Interviewer: The target is a stabilization protein from Hyphomicrobiales, possibly a single domain of it.

Target sequence: MRLRYQKRALKPIETALTFVAHRSPQGAAHIEASLSAAIGLISRHPHCGRKTPIPGVRRFYLTPYPYFFNYFAGEEEIVVQRFRHAARKPLSFEAR

Starting nanobody: EVQLVESGGGLVQAGGSLRLSCVASGIIVEYHAIAWYRQPPGNERDWVATILDGVTSYADSVKGRFTVSRDNAKNTLYLQMNSLEPEDTATYYCWDQAGDIWGQGTLVTVSS

Predicted starting complex, target first:
Amino acid sequence: MRLRYQKRALKPIETALTFVAHRSPQGAAHIEASLSAAIGLISRHPHCGRKTPIPGVRRFYLTPYPYFFNYFAGEEEIVVQRFRHAARKPLSFEAR
Amino acid sequence: EVQLVESGGGLVQAGGSLRLSCVASGIIVEYHAIAWYRQPPGNERDWVATILDGVTSYADSVKGRFTVSRDNAKNTLYLQMNSLEPEDTATYYCWDQAGDIWGQGTLVTVSS
């Protein structure tokens, strides 16, 4: 399964990692590792993210970190579309 | 239909151990992002541990004492809790991100 990022997803990822690294290089490394693990899981199991109202588009929360990204789970490719900071509370708690 | 069923909670003395189970149906736990949370009495639900693509992570308050693991043959997640403290008293839940499904919870009470 092919993986790619929309251009608008790449800048927010870089911004978030840079922001966290200024405060905690170790925290930035943990978030980066979590993102890498999430991408690995999505590549093998495209439906592991939460459904959205948009067909084929799912959302993955980087629990416990306050970030999520949207991705399109196509037949031959996965496209990371959006990466965003969420509220400081854990996203899964808010989803209740 | 997706269901998550936690079990293994109970009353334990401080310093003791418990192993919680989260048995899933309707999903394959290996293919999902599933996390452990806990809700202390009168408090908000707090993140405890995640297993994601074989990578485990833990809240600072439980590092070194709790271990998450997975048995794919039984479609079950485990939370091994050692060196329990009264502050670990809570209802423990597992959560499937894909379906936004929570289990019913299992109560852990740690007496001093």

Designer: Every structure and binding outcome here is computed, and none has been measured.

Interviewer: Numbering sequentially along each chain, the first trial gives the binder leucine in place of Val55 and asparagine in place of Ser57. What happens?

Designer: Computed binding goes up. In CDR2, valine touches only the target's Ala37, while the longer leucine also reaches Ala33 on that helix. Asn57 adds a hydrogen bond to the target's Ser34, where serine had no steady contact. Either mutation could be responsible, and both enter the running best.

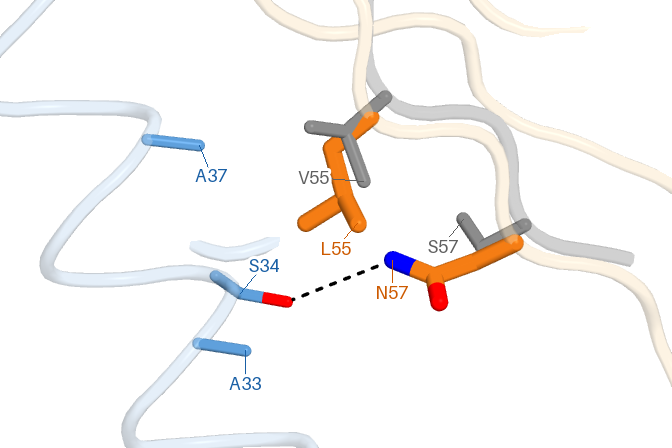
Leu55 and Asn57 near the target's Ala33, Ser34 and Ala37, with old side chains gray, new ones orange and target residues blue. These views use one predicted model apiece and draw its polar contacts as dashes; a bond that most other predictions lack is treated as absent in the text.

Interviewer: In CDR1, what about isoleucine in place of Val29, tyrosine in place of His32 and glutamine in place of Ala33?

Designer: The predicted effect is positive. Tyr32 rests against the target's Cys48, which histidine only grazed. Gln33 keeps alanine's contact with the target's Phe60 and adds a hydrogen bond to the backbone of Tyr61. Position 29 makes no steady contact either way. Some contacts elsewhere disappear, including Asn57's bond to the target's Ser34, but all three mutations carry forward.

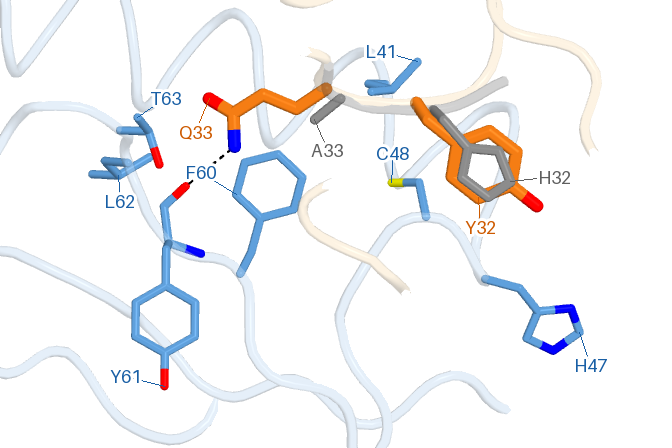
Tyr32 and Gln33 with the target's Cys48, Phe60 and Tyr61.

Interviewer: And glycine in place of Asp53, in CDR2?

Designer: It is predicted to be beneficial and joins the running best. Aspartate lay against the target's Leu41 and formed a salt bridge with Arg44, whereas glycine has no steady contact, so contacts don't explain the gain. Perhaps glycine lets the loop bend more comfortably.

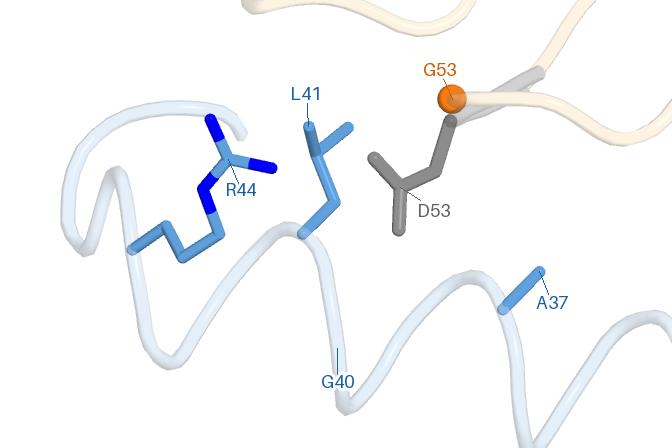
Glycine replacing Asp53 near the target's Leu41 and Arg44.

Interviewer: Next door, what does aspartate in place of Leu52 do?

Designer: Computed binding goes down sharply, and no reliable pose emerges. Leucine sits against the target's Ala37, Ala38, Leu41 and Phe60, a hydrophobic patch between helix and strand. Burying a charge there probably means shedding water with nothing to compensate.

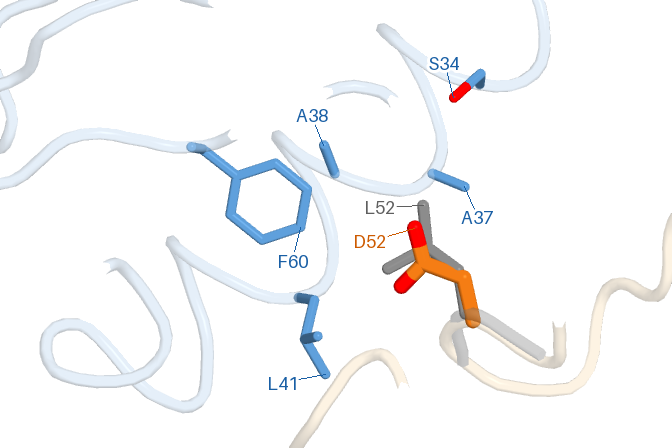
Aspartate replacing Leu52, overlaid on the earlier pose, with the target's Ala37, Ala38, Leu41 and Phe60.

Interviewer: Suppose it's histidine in place of Leu52, with arginine in place of Gln97 and threonine in place of Asp100.

Designer: The calculation strongly disfavors that, and the binder's placement becomes uncertain. Besides Leu52, it replaces two CDR3 residues. Gln97 hydrogen-bonds with the target at Arg50 and the Tyr61 backbone, and Asp100 forms a salt bridge with that same arginine. Any of these changes could matter.

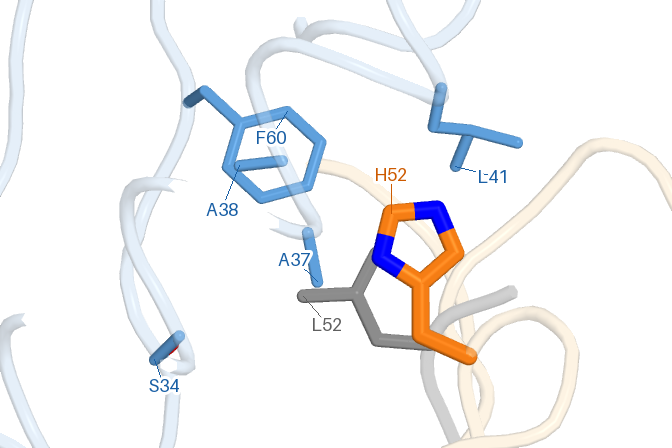
Histidine replacing Leu52, overlaid on the earlier pose, near the target's Leu41 and Phe60.

Interviewer: What about lysine in place of Asp100, alone?

Designer: The predicted effect is strongly negative, with no dependable pose. Aspartate both lies against the target's Arg50 and pairs with its positive charge. Lysine would plausibly turn that attraction into repulsion.

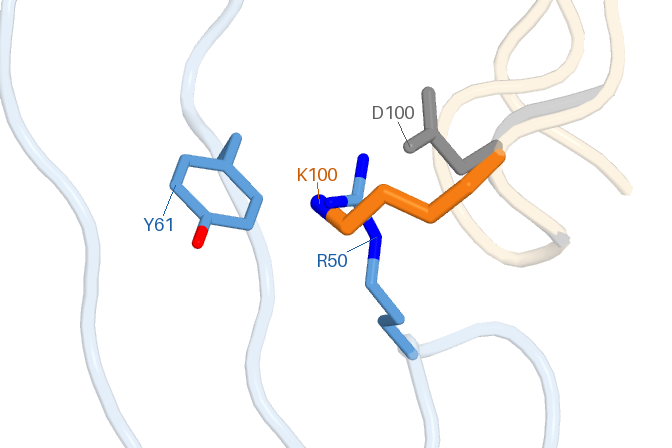
Lysine replacing Asp100, overlaid on the earlier pose, with the target's Arg50 and Tyr61.

Interviewer: The next trial has arginine in place of Tyr32, asparagine in place of Ala35 and tyrosine in place of Ala98.

Designer: Together they are predicted to be highly deleterious, and the complex is not confidently modelled. Tyr32 was covering the target's Cys48. Ala35 only brushed the target's Thr63, and Ala98 the loop from Cys48 to Lys51. Larger side chains may not fit there, but no single cause is isolated.

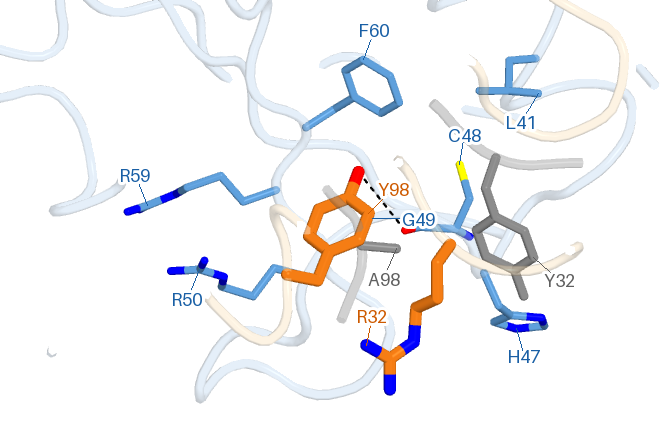
Arg32 and Tyr98 near the target's Cys48, Gly49 and Arg50.

Interviewer: Back in CDR2, how do arginine in place of Thr50 and lysine in place of Leu55 fare?

Designer: Computed binding goes down a long way. Threonine's hydrogen bond to the target's Thr63 backbone gives way to one from arginine to the target's Ser34. Lysine scarcely reaches the target's Ala37, where leucine covered Ala33, Ser34 and Ala37. The binder's Arg45 and Trp102 pick up the target's Phe93, which apparently doesn't compensate.

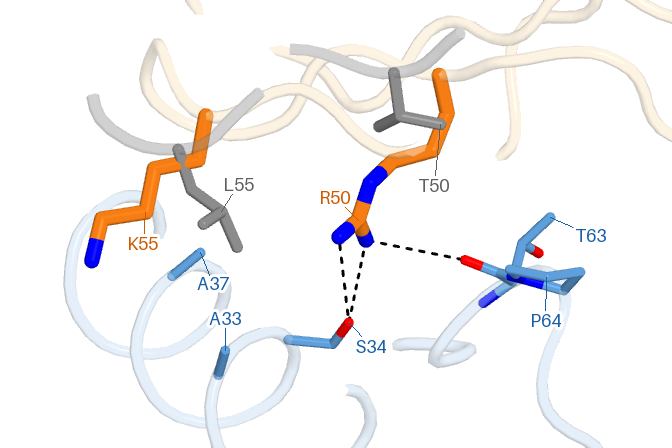
Arg50 and Lys55 of the binder with the target's Ser34, Ala37 and Thr63.

Interviewer: Then arginine in place of Gln33, serine in place of Thr50 and isoleucine in place of Leu52?

Designer: These are heavily disfavored by the calculation, leaving no trustworthy pose. The original residues supplied hydrogen bonds to the target's backbone at Tyr61 and Thr63, plus the hydrophobic contact around Phe60. Serine and isoleucine look conservative, but since arginine comes with them, I can't tell whether they are tolerated.

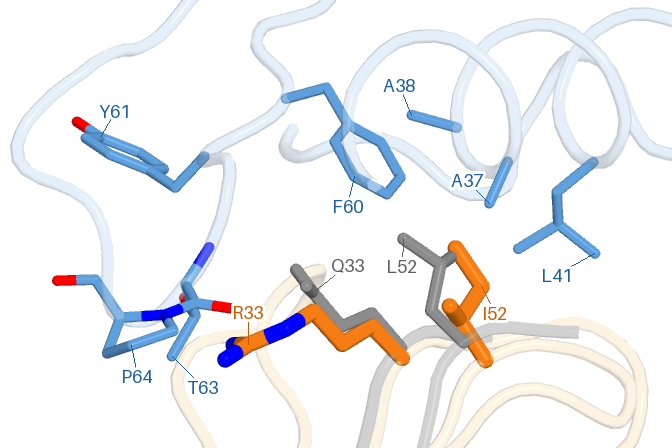
Arg33 and Ile52, overlaid on the earlier pose, with the target's Leu41, Phe60 and Tyr61.

Interviewer: What does phenylalanine in place of Tyr31 do?

Designer: It is predicted to be neutral, so the running best keeps tyrosine. Both rings lie against the target's His45, which suggests that the hydroxyl contributes little.

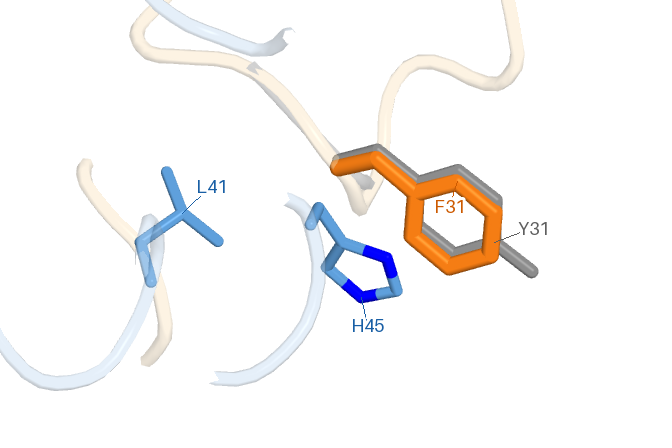
Phenylalanine replacing Tyr31 beside the target's Leu41 and His45.

Interviewer: And asparagine in place of Tyr31, methionine in place of Tyr32 and alanine in place of Asp100?

Designer: The predicted effect is negative, and large. Asn31 keeps contact with the target's His45 and adds a hydrogen bond, and Met32 still meets Cys48. But alanine cannot form the salt bridge to the target's Arg50. The pose shifts, Gln97 loses its backbone hydrogen bond with that arginine, and Trp95 leaves the target's Thr63. The missing charge is a plausible cause, given the lysine trial, though it isn't isolated.

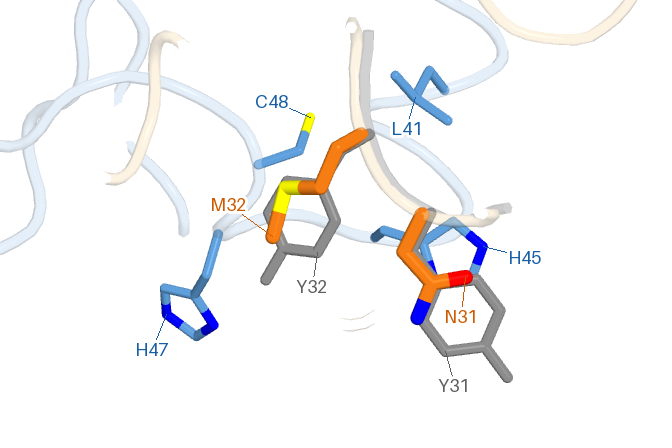
Asn31 and Met32 with the target's His45 and Cys48.

Interviewer: Now phenylalanine in place of Tyr31 again, with proline in place of Gln33.

Designer: Computed binding goes down steeply. Phe31 still meets the target's His45 and was neutral alone, which points to proline. Pro33 touches the target's Cys48 and Phe60 but loses the hydrogen bond to the Tyr61 backbone, and it may also constrain the loop. The pose moves, bringing the binder's Arg45 near the like-charged Arg96 of the target.

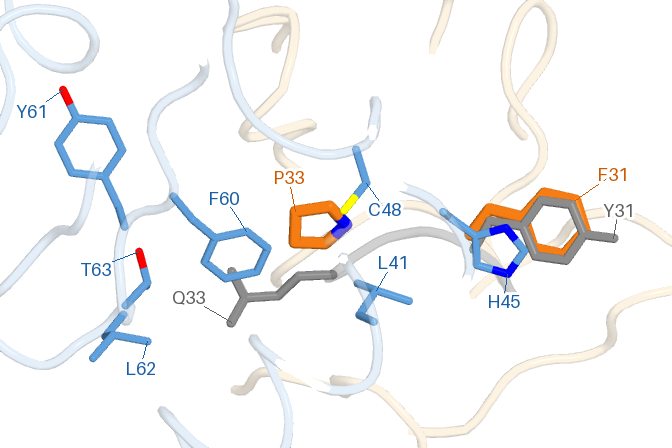
Phe31 and Pro33 with the target's His45, Cys48, Phe60 and Tyr61.

Interviewer: How about histidine in place of Tyr32, asparagine in place of Gln33 and aspartate in place of Gly54?

Designer: That combination is predicted to be very deleterious. Histidine gives up the target's Cys48 and only skims Leu41. Asparagine stays on the target's Phe60 but, one carbon shorter than glutamine, seems unable to reach the Tyr61 backbone. Position 54 has no steady contact before or after, though losing glycine could affect CDR2's shape.

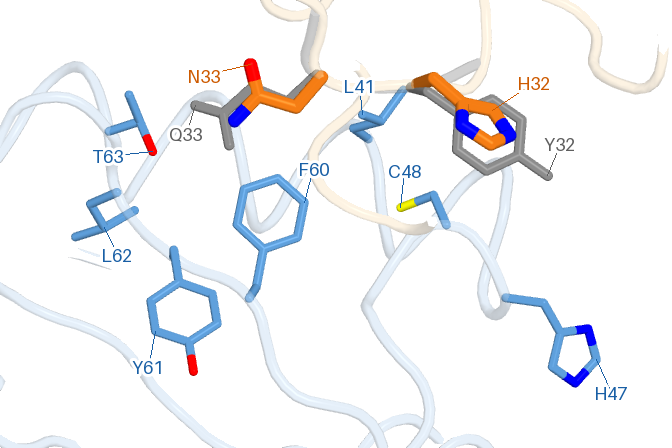
His32 and Asn33 with the target's Leu41, Cys48, Phe60 and Tyr61.

Interviewer: What follows from phenylalanine in place of Tyr32 and glutamate in place of Ala98?

Designer: The calculation disfavors the pair by a wide margin and settles on no convincing pose. Phenylalanine retains the ring that lay on the target's Cys48, while glutamate brings bulk and charge where alanine lightly touched the same loop. Crowding is possible, but so is a need for tyrosine's hydroxyl.

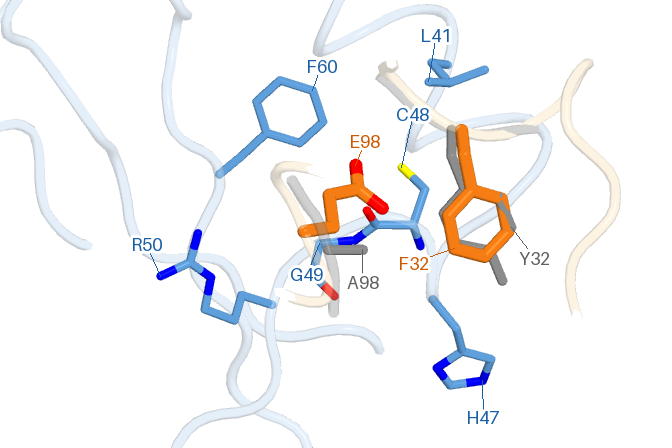
Phe32 and Glu98, overlaid on the earlier pose, near the target's Cys48, Gly49 and Arg50.

Interviewer: And histidine in place of Tyr32 with arginine in place of Gln33?

Designer: Computed binding goes down markedly, and the pose is unresolved. The mutations replace the residues that engage the target's Cys48, Phe60 and Tyr61. The starting design is modelled in contact with the target despite His32, so arginine may be the more disruptive, but that is an inference.

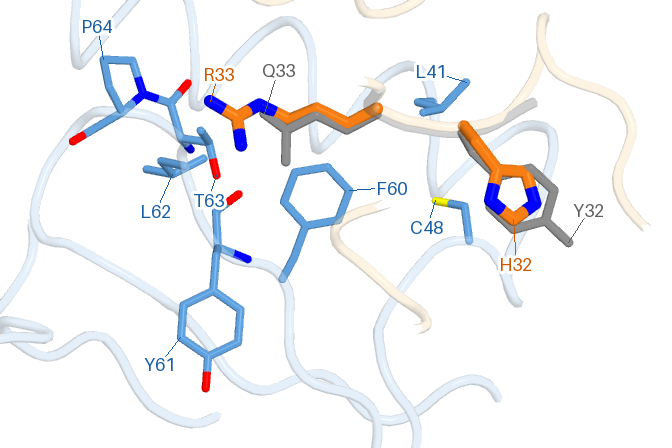
His32 and Arg33, overlaid on the earlier pose, with the target's Cys48, Phe60 and Tyr61.

Interviewer: Take methionine in place of Tyr31, asparagine in place of Thr50 and tyrosine in place of Leu55.

Designer: The predicted effect is neutral, and the running best stands. Each replacement preserves its predecessor's contacts with the target: Met31 on His45, Asn50 bonded to the Thr63 backbone, and Tyr55 across Ala33, Ser34 and Ala37. These positions appear flexible provided those contacts survive, although gains and losses could be cancelling.

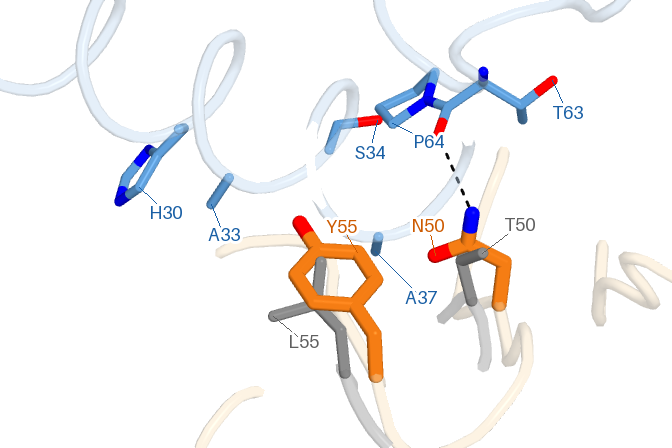
Asn50 and Tyr55 with the target's Ala33, Ser34, Ala37 and Thr63.

Interviewer: What about tyrosine in place of Leu52 and methionine in place of Gln97?

Designer: They are predicted to be strongly deleterious. Tyrosine keeps the target's Ala38 and Phe60 but loses Ala37 and Leu41. Methionine retains the backbone hydrogen bond with the target's Arg50 and touches Thr63 and Leu91, but lacks the amide that presumably bonded to Tyr61. The binder's Asn57 trades a hydrogen bond to the target's Tyr65 for contact with Pro64, and Trp95 leaves Thr63. Either mutation could drive this.

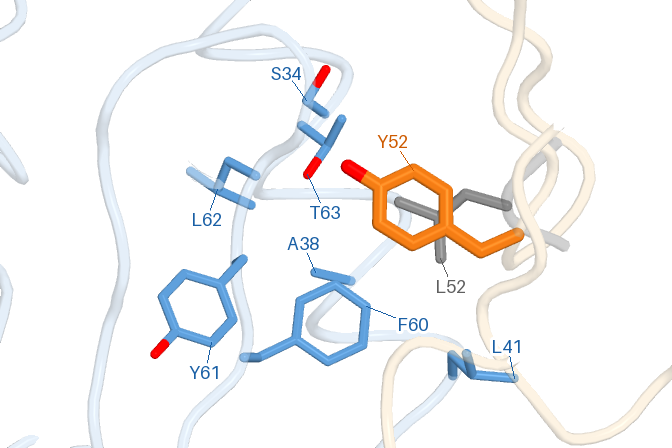
Tyrosine replacing Leu52 near the target's Ala38, Leu41 and Phe60.

Interviewer: And threonine in place of Tyr32 with phenylalanine in place of Leu52?

Designer: Computed binding goes down substantially. Threonine makes only glancing contact with the target's Leu41 and Cys48. Phenylalanine keeps all of leucine's partners and adds the target's Ser34, while Gln33 gains a hydrogen bond to the target's Thr63. Losing the ring at 32 or crowding at 52 may outweigh those additions.

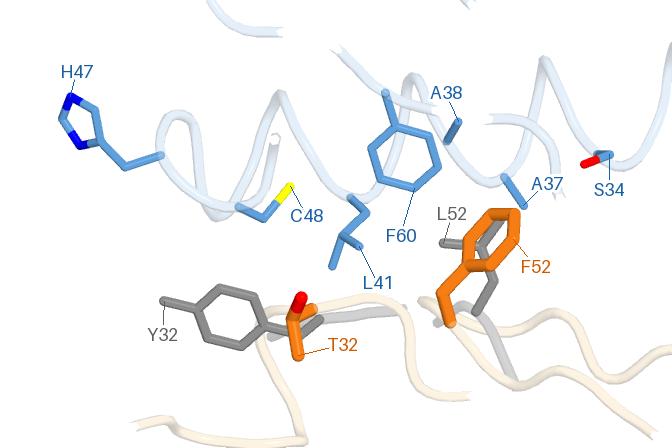
Thr32 and Phe52 with the target's Ser34, Leu41, Cys48 and Phe60.

Interviewer: Which design comes out best overall?

Designer: The one from the third trial, carrying Ile29, Tyr32, Gln33, Gly53, Leu55 and Asn57. Its predicted binding is far better than the starting design's, and its interface is confidently modelled.

Final sequence: EVQLVESGGGLVQAGGSLRLSCVASGIIIEYYQIAWYRQPPGNERDWVATILGGLTNYADSVKGRFTVSRDNAKNTLYLQMNSLEPEDTATYYCWDQAGDIWGQGTLVTVSS

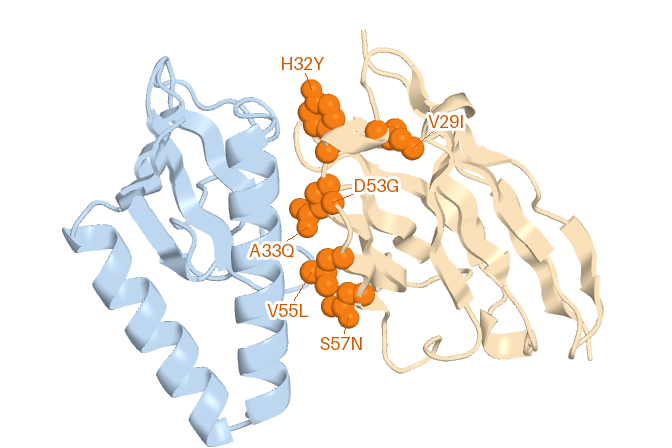
The final complex, with the target pale blue, the binder pale orange and side chains that differ from the start as orange spheres.

Interviewer: So what does this target want from a binder?

Designer: The predictions favor hydrophobic cover on its helix, with Leu52 against the target's Ala37, Ala38, Leu41 and Phe60, and a large uncharged residue at 55. They favor side chains that hydrogen-bond to its backbone: Gln33 and Gln97 to Tyr61, and threonine or perhaps asparagine at 50 to Thr63. Asp100 supplies a negative charge for the target's Arg50, and Tyr32 covers its Cys48.

Around these, the binder's Trp47, Trp95 and Asn57 meet the target's Pro64, Thr63 and Tyr65, respectively. Position 31 accepts tyrosine, phenylalanine and probably methionine against the target's His45, and glycine is preferred to aspartate at 53.

The clearest things to avoid are aspartate at 52, lysine at 100 and proline at 33. Other replacements at 32, 33, 52 and 97, larger residues at 98, and positive charges at 50 and 55 are also disfavored, though only in combinations, so their individual costs remain uncertain.